Nanobody variants against a RelE/ParE family toxin

The target is a type II toxin-antitoxin system RelE/ParE family toxin from Bacteroidota: MDEYRFRVDFLEEAKEFLSEQNEKTRKKILYNIWKARSINDKELFKKLQDEIWEFRTKYSGAYYRLFAFWNKEDNTDTVVIATHGLIKKTDKIPLSEIEHAEKLRKKYFNDKKKKK

The starting binder is a nanobody (VHH): QVQLVESGGGVVQPGRSLRLSCAASGFTIEYGKMGWYRQAPGKQRELVASIRGVGSTINYADSVKGRFTISRDNSKNTMYLQMNSLKPEDTAVYYCAKIPKVVPDGSAKYWGQGTQVTVSS

The predicted pose of the binder on its target:
Amino acid sequence: MDEYRFRVDFLEEAKEFLSEQNEKTRKKILYNIWKARSINDKELFKKLQDEIWEFRTKYSGAYYRLFAFWNKEDNTDTVVIATHGLIKKTDKIPLSEIEHAEKLRKKYFNDKKKKK
Amino acid sequence: QVQLVESGGGVVQPGRSLRLSCAASGFTIEYGKMGWYRQAPGKQRELVASIRGVGSTINYADSVKGRFTISRDNSKNTMYLQMNSLKPEDTAVYYCAKIPKVVPDGSAKYWGQGTQVTVSS
Repeated sequence: MDEYRFRVDFLEEAKEFLSEQNEKTRKKILYNIWKARSINDKELFKKLQDEIWEFRTKYSGAYYRLFAFWNKEDNTDTVVIATHGLIKKTDKIPLSEIEHAEKLRKKYFNDKKKKK
Repeated sequence: QVQLVESGGGVVQPGRSLRLSCAASGFTIEYGKMGWYRQAPGKQRELVASIRGVGSTINYADSVKGRFTISRDNSKNTMYLQMNSLKPEDTAVYYCAKIPKVVPDGSAKYWGQGTQVTVSS
């Protein structure tokens, strides 16, 4: 029985980041996101800070990150929302990237209120 | 594919203003990271201003803060640089660019052709 831990939806900045990658890289990132839905592996998906989580991919000598947050609101499936991505070339994620993910998270929930 | 076209450069006297435009195609500028760079003769290309993402996170080089304003019109997929109180040291070729989402900040990958700005008496 194929049971997944969560679904994944992508905000427009995450989609734009993926479109900027070549086909092989994009497929690897998406494969690892799909794999994180089945396997609880901190090398694929882990909490970064506060409400912000990260999907992780190492491919062809580069380190890719997609920031994300959980949507566990009433009457919905458990969904992880990917906000945006980057290529990481240092040991640390800048705080400005986490702040940007929080801005997108707040906008996401505010926009849901307006669609009622 | 990705194309960037600058316009609005020219020759102006010190203290005057110019507005540069960058028309983008092949991607949606609202969801990307964009910047204006400049290159003076004999110098390396330097970032002047950048604008990023939904909700617009903006950064300026210290040399232009308070004088230059970056903006965009998402409906026209166009970025702007309003340059006020121009000085001779602002003389350069100005380029718009799509900046890769890399940390630490990397070199831009896609560039426009450049537009000359000359500030001279």

The site spans a strand carrying target L86, I87 and K88, the loop after it, and two helical patches. One patch is acidic, with E12, E13, E16 and E20, and the other presents E97, H100, K103 and K107. Numbering is sequential along each chain, with no antibody scheme, and all edits are on the binder. Structures and binding effects here are model predictions, which experiments might not bear out.

Variant 1 makes Y31F and V102T on the starting design, the first incumbent. Y31 in CDR1 lies against target E12, E13 and E16, and V102 in CDR3 against I87 and K89. Predicted affinity is essentially unchanged, and the incumbent stays. F31 keeps the same neighbours, while T102 retains only target I87. The tyrosine hydroxyl seems dispensable, at least in this pairing.

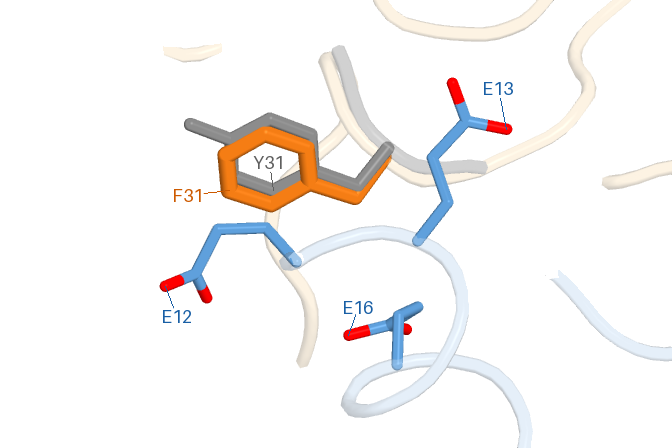
Y31F beside target E12, E13 and E16, with the old side chain gray, the new one orange and target residues blue. Here and below, any dashes link polar atoms that lie close in one sampled model; the text goes by what most predictions agree on, which may be fewer bonds.

Variant 2 is V103Q. V103 sits against target L86, K88 and P94, and its backbone hydrogen-bonds to the backbones of I87 and K89. The edit is predicted to weaken binding. Q103 preserves the backbone pairing but loses contact with target K88. A flexible, polar amide probably suits this largely nonpolar spot less well than a compact valine.

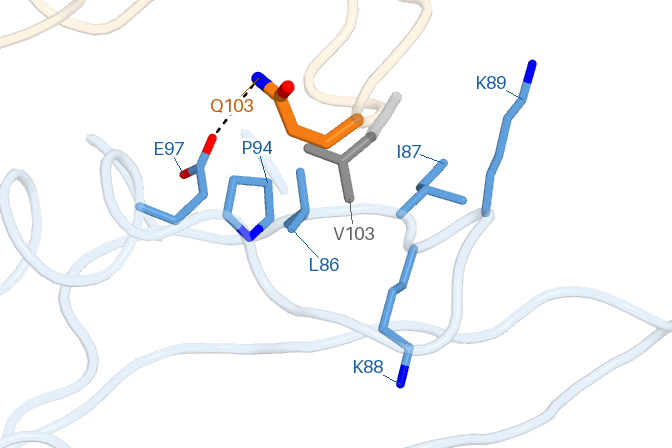
V103Q with target L86, I87, K88, K89 and P94.

Variant 3 is R52I, in CDR2. R52 forms a salt bridge with target E97 and rests against H100. Predicted affinity falls sharply. The variant has no reliable modelled pose, but isoleucine has neither the charge nor the reach for that salt bridge, which likely explains the loss.

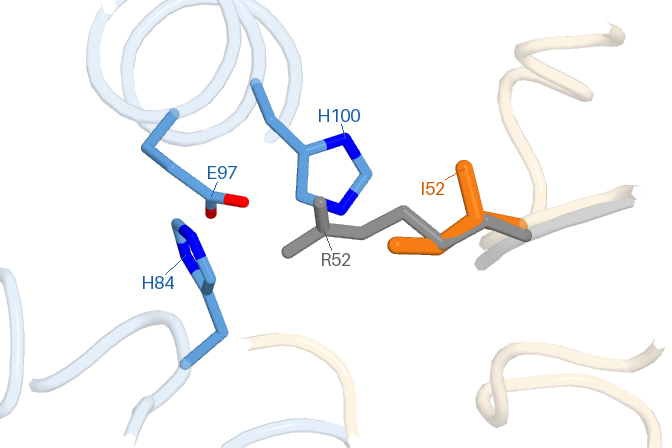
R52I overlaid on the incumbent's pose, near target H84, E97 and H100.

Variant 4 combines V103M and P104Y. V103 lies along the target strand, and P104 touches target K89 and T90 in the loop beyond. Together they are predicted to weaken binding greatly. The new contacts are uncertain. Larger side chains may disturb the backbone pairing, and losing proline may loosen CDR3, but the two effects cannot be separated.

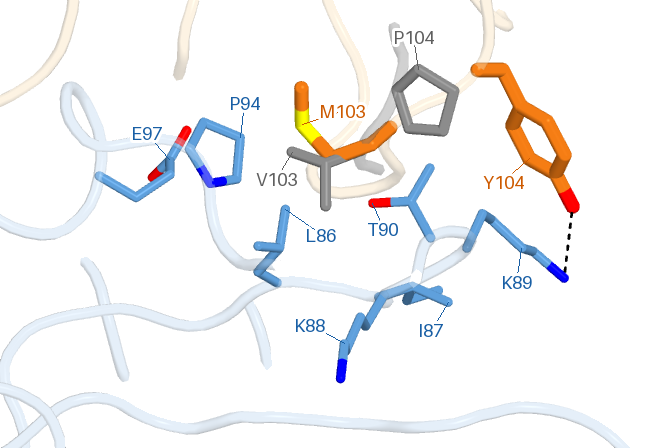
V103M and P104Y with target L86 through T90 and P94.

Variant 5 pairs Y31F with V54Y. Y31 covers the acidic helix, while V54 in CDR2 touches target K107 and hydrogen-bonds through its backbone to E13. Predicted affinity falls steeply, and no dependable pose emerges. Since Y31F is tolerated in variant 1, crowding by the ring at 54 is the likelier cause.

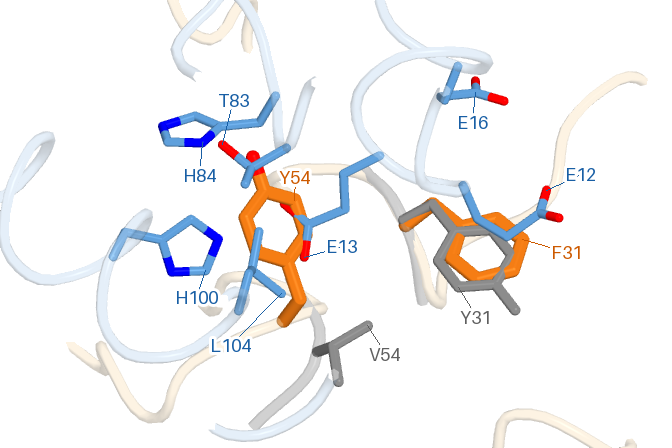
V54Y and Y31F overlaid on the incumbent's pose, near target E12, E13, E16, H100 and L104.

Variant 6 puts two lysines in CDR1, F27K and Y31K. F27 only grazes target E16, whereas Y31 lies across E12, E13 and E16. The pair is predicted to weaken binding severely. The binder cannot be placed with confidence. Positive charge apparently does not make up for the lost rings, even beside glutamates, and F27 may also support the loop's fold.

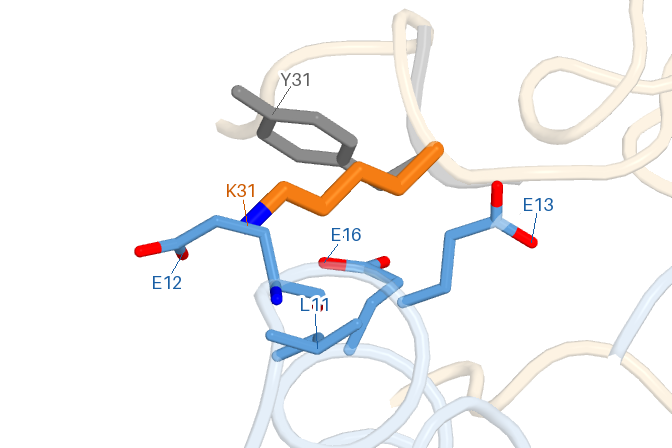
Y31K overlaid on the incumbent's pose, beside target L11, E12, E13 and E16.

Variant 7 makes G32N and K101Q. G32 in CDR1 has no stable target contact. K101 in CDR3 touches target F17 and L86, forms a salt bridge with E20 and pairs backbones with I87. Predicted affinity rises, and both edits enter the incumbent. N32 hydrogen-bonds to target E16, which loses its salt bridge to binder K98. Q101 keeps target L86 and I87, trading F17 and E20 for a hydrogen bond to E97. The new hydrogen bonds may outweigh the lost salt bridges, though neither edit is isolated.

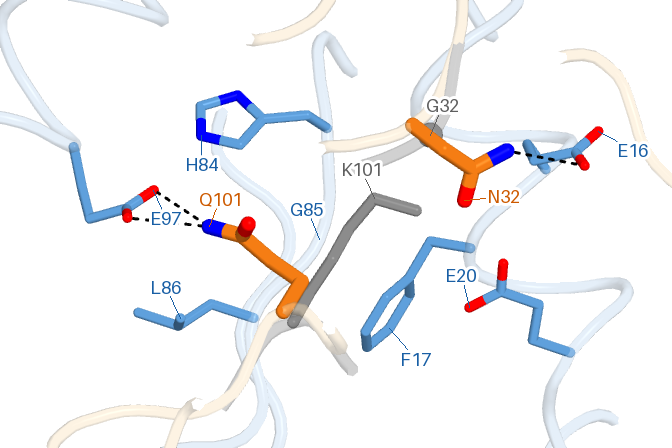
K101Q and G32N with target E16, F17, E20, L86 and E97.

Variant 8 carries V54H and Q101L. In the incumbent, V54 contacts target E13, L104 and K107, and Q101 contacts L86, I87 and E97. A large fall in predicted affinity follows, with no trustworthy pose. Histidine may crowd position 54, and a leucine side chain cannot hydrogen-bond to target E97. Either could be responsible.

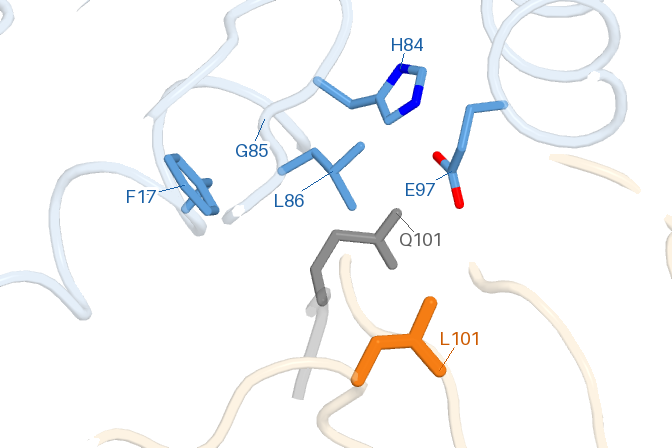
Q101L overlaid on the incumbent's pose, near target F17, L86 and E97.

Variant 9 is K98Y, in CDR3, where K98 holds a salt bridge to target E20. This is predicted to weaken binding greatly. The variant's placement is unresolved, so lost charge pairing and the added bulk of the ring both remain plausible reasons.

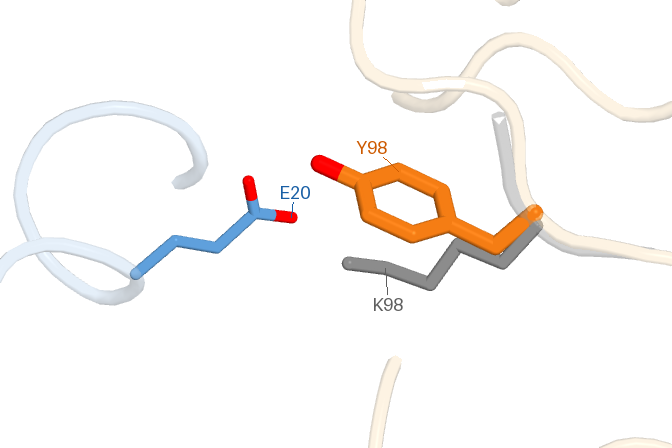
K98Y overlaid on the incumbent's pose, beside target E20.

Variant 10 is G55L, in CDR2. G55 only brushes target K103. Predicted affinity rises sharply, making this the incumbent. L55 lies against target K103, L104 and K107, probably burying the nonpolar surface offered by that leucine and the lysines' hydrocarbon stems. This appears to outweigh losses elsewhere: hydrogen bonds from binder R52 to target H84 and from binder T57 to target K103, and binder V54's contact with target L104.

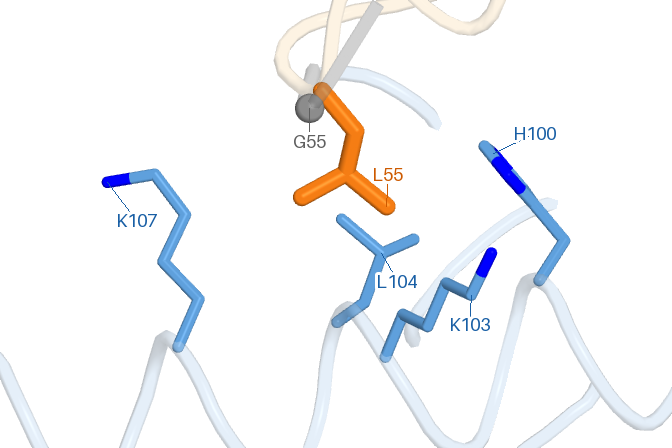
G55L with target H100, K103, L104 and K107.

Variant 11 is Y31N, replacing the ring that covers target E12, E13 and E16. Predicted affinity falls by a wide margin. N31 touches E12 and E16 but misses E13. Binder V54 also stops packing against target E13, and binder T28 loses its backbone hydrogen bond to target E16. The broad ring likely seats this part of the binder in a way a small amide cannot.

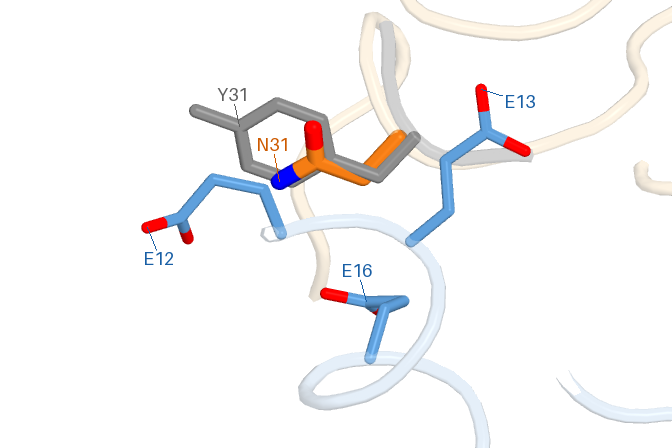
Y31N beside target E12, E13 and E16.

Variant 12 joins Y31V with V54I. Y31 rests on the acidic helix, and V54 on target E13 and K107. The combination is predicted to weaken binding. Both new residues keep their partners, but hydrogen bonds from binder T28 to target E16 and from binder Q101 to the backbone of target G85 disappear. Altered side-chain shapes may shift how the binder sits.

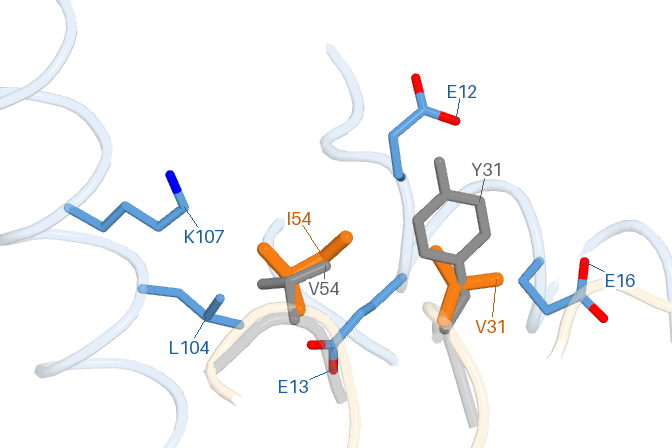
Y31V and V54I with target E12, E13, E16, L104 and K107.

Variant 13 is I99L, at a CDR3 position with no lasting target contact. Predicted affinity holds about level, so the edit is not kept. L99 also stays off the target. Elsewhere, binder V103 gains contact with target E97, while binder L55 loses target K107 and binder Q101 loses its hydrogen bond to E97. These shifts may roughly cancel.

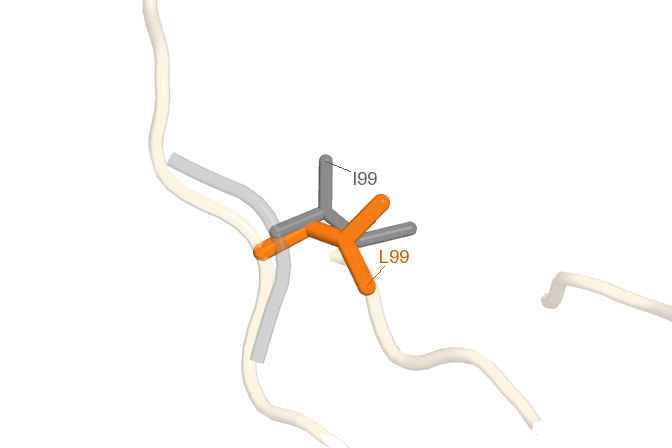
I99L, with no target residue close enough to be drawn.

Variant 14 makes Y31F and K98S. Y31 touches target E12, E13 and E16, and K98 pairs with the charge of E20. Predicted affinity falls. F31 no longer reaches E13, S98 makes no steady contact, and binder Q101 loses its hydrogen bond to target G85. Given variants 1 and 9, the missing salt bridge is the stronger suspect.

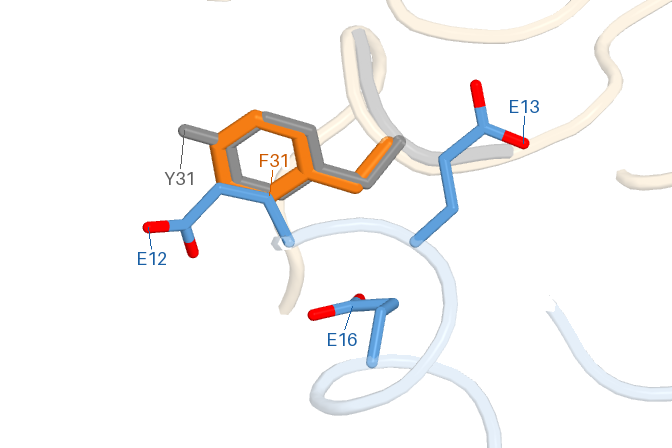
Y31F next to target E12, E13 and E16.

Variant 15 combines L55V and Q101K. L55 touches target K103, L104 and K107. Q101 now lies against target F17 and L86 and hydrogen-bonds to G85, I87 and E97. The pair is predicted to strengthen binding and is carried forward. V55 keeps the same partners. K101 exchanges the G85 and E97 bonds for the E20 salt bridge, binder T57 regains its bond to target K103, and binder V103 adds contact with target E97. Either edit may drive the gain. Lysine's return suggests that variant 7 may owe more to G32N than to K101Q.

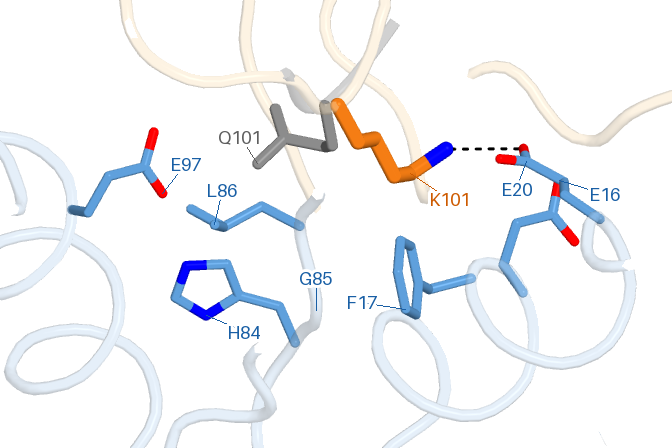
Q101K with target F17, E20, G85, L86 and E97.

Variant 16 pairs V54H with P104Q. V54 sits between target E13 and K107, and P104 against K89 and T90. Predicted affinity falls heavily, leaving the pose uncertain. A poor fit for a ring at 54 would agree with variants 5 and 8, though losing proline could also contribute.

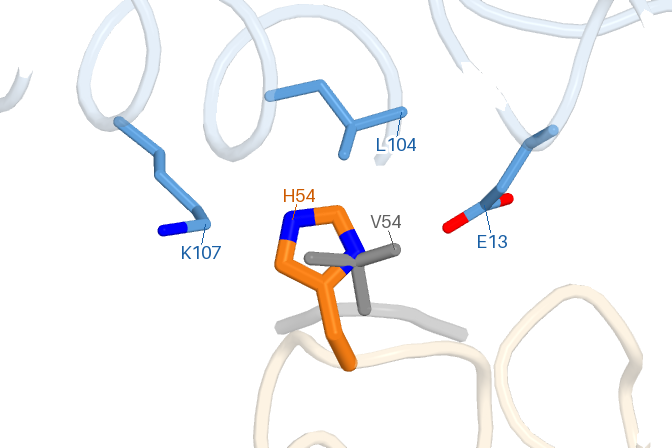
V54H overlaid on the incumbent's pose, near target E13, L104 and K107.

Variant 17 makes G53E and K101V. G53 in CDR2 skims target E13 and H100, while K101 engages F17, E20, L86 and I87. These edits are predicted to weaken binding greatly, and the contacts cannot be read reliably. Glutamate may crowd or repel target E13, and valine cannot form the E20 salt bridge.

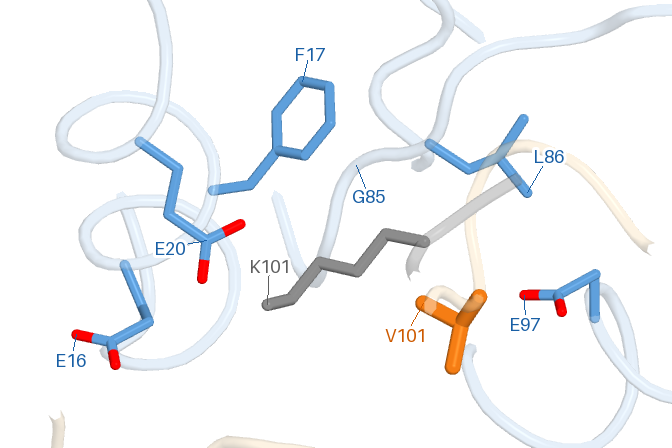
K101V overlaid on the incumbent's pose, near target F17, E20 and L86.

The best design is variant 15, which differs from the start by G32N and G55V and has far higher predicted affinity and a confidently modelled interface: QVQLVESGGGVVQPGRSLRLSCAASGFTIEYNKMGWYRQAPGKQRELVASIRGVVSTINYADSVKGRFTISRDNSKNTMYLQMNSLKPEDTAVYYCAKIPKVVPDGSAKYWGQGTQVTVSS

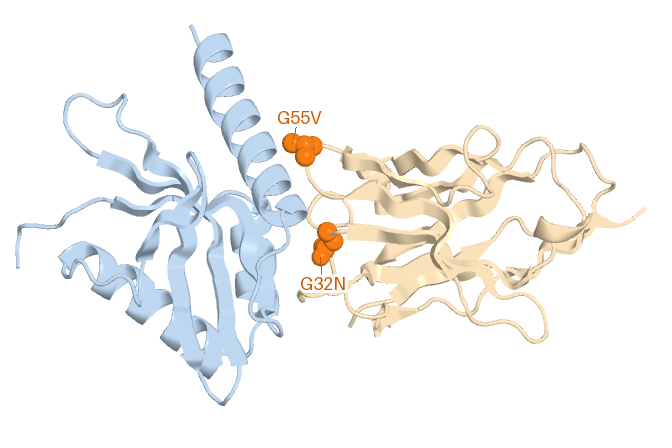
The whole final complex, with the target pale blue, the binder pale orange and side chains that differ from the start as orange spheres.

On the target's acidic helix, the predictions favor an aromatic ring at binder 31 and lysines at 98 and 101 that pair with target E20. Glutamine is also workable at 101, and N32 adds a hydrogen bond to target E16. On the other helix they favor binder R52 opposite target E97, valine at 54, and an aliphatic leucine or valine at 55 against target K103, L104 and K107. Along the strand and loop they favor backbone pairing through binder 101 and 103, with a compact V103 and with P104 retained.

The predictions argue against a small polar residue at 31, glutamine at 103, and removing the charge at 52 or 98. Rings at 54, nonpolar residues at 101, glutamate at 53, lysines at 27 and 31, and replacements for P104 also look unfavorable, though that evidence comes only from paired edits.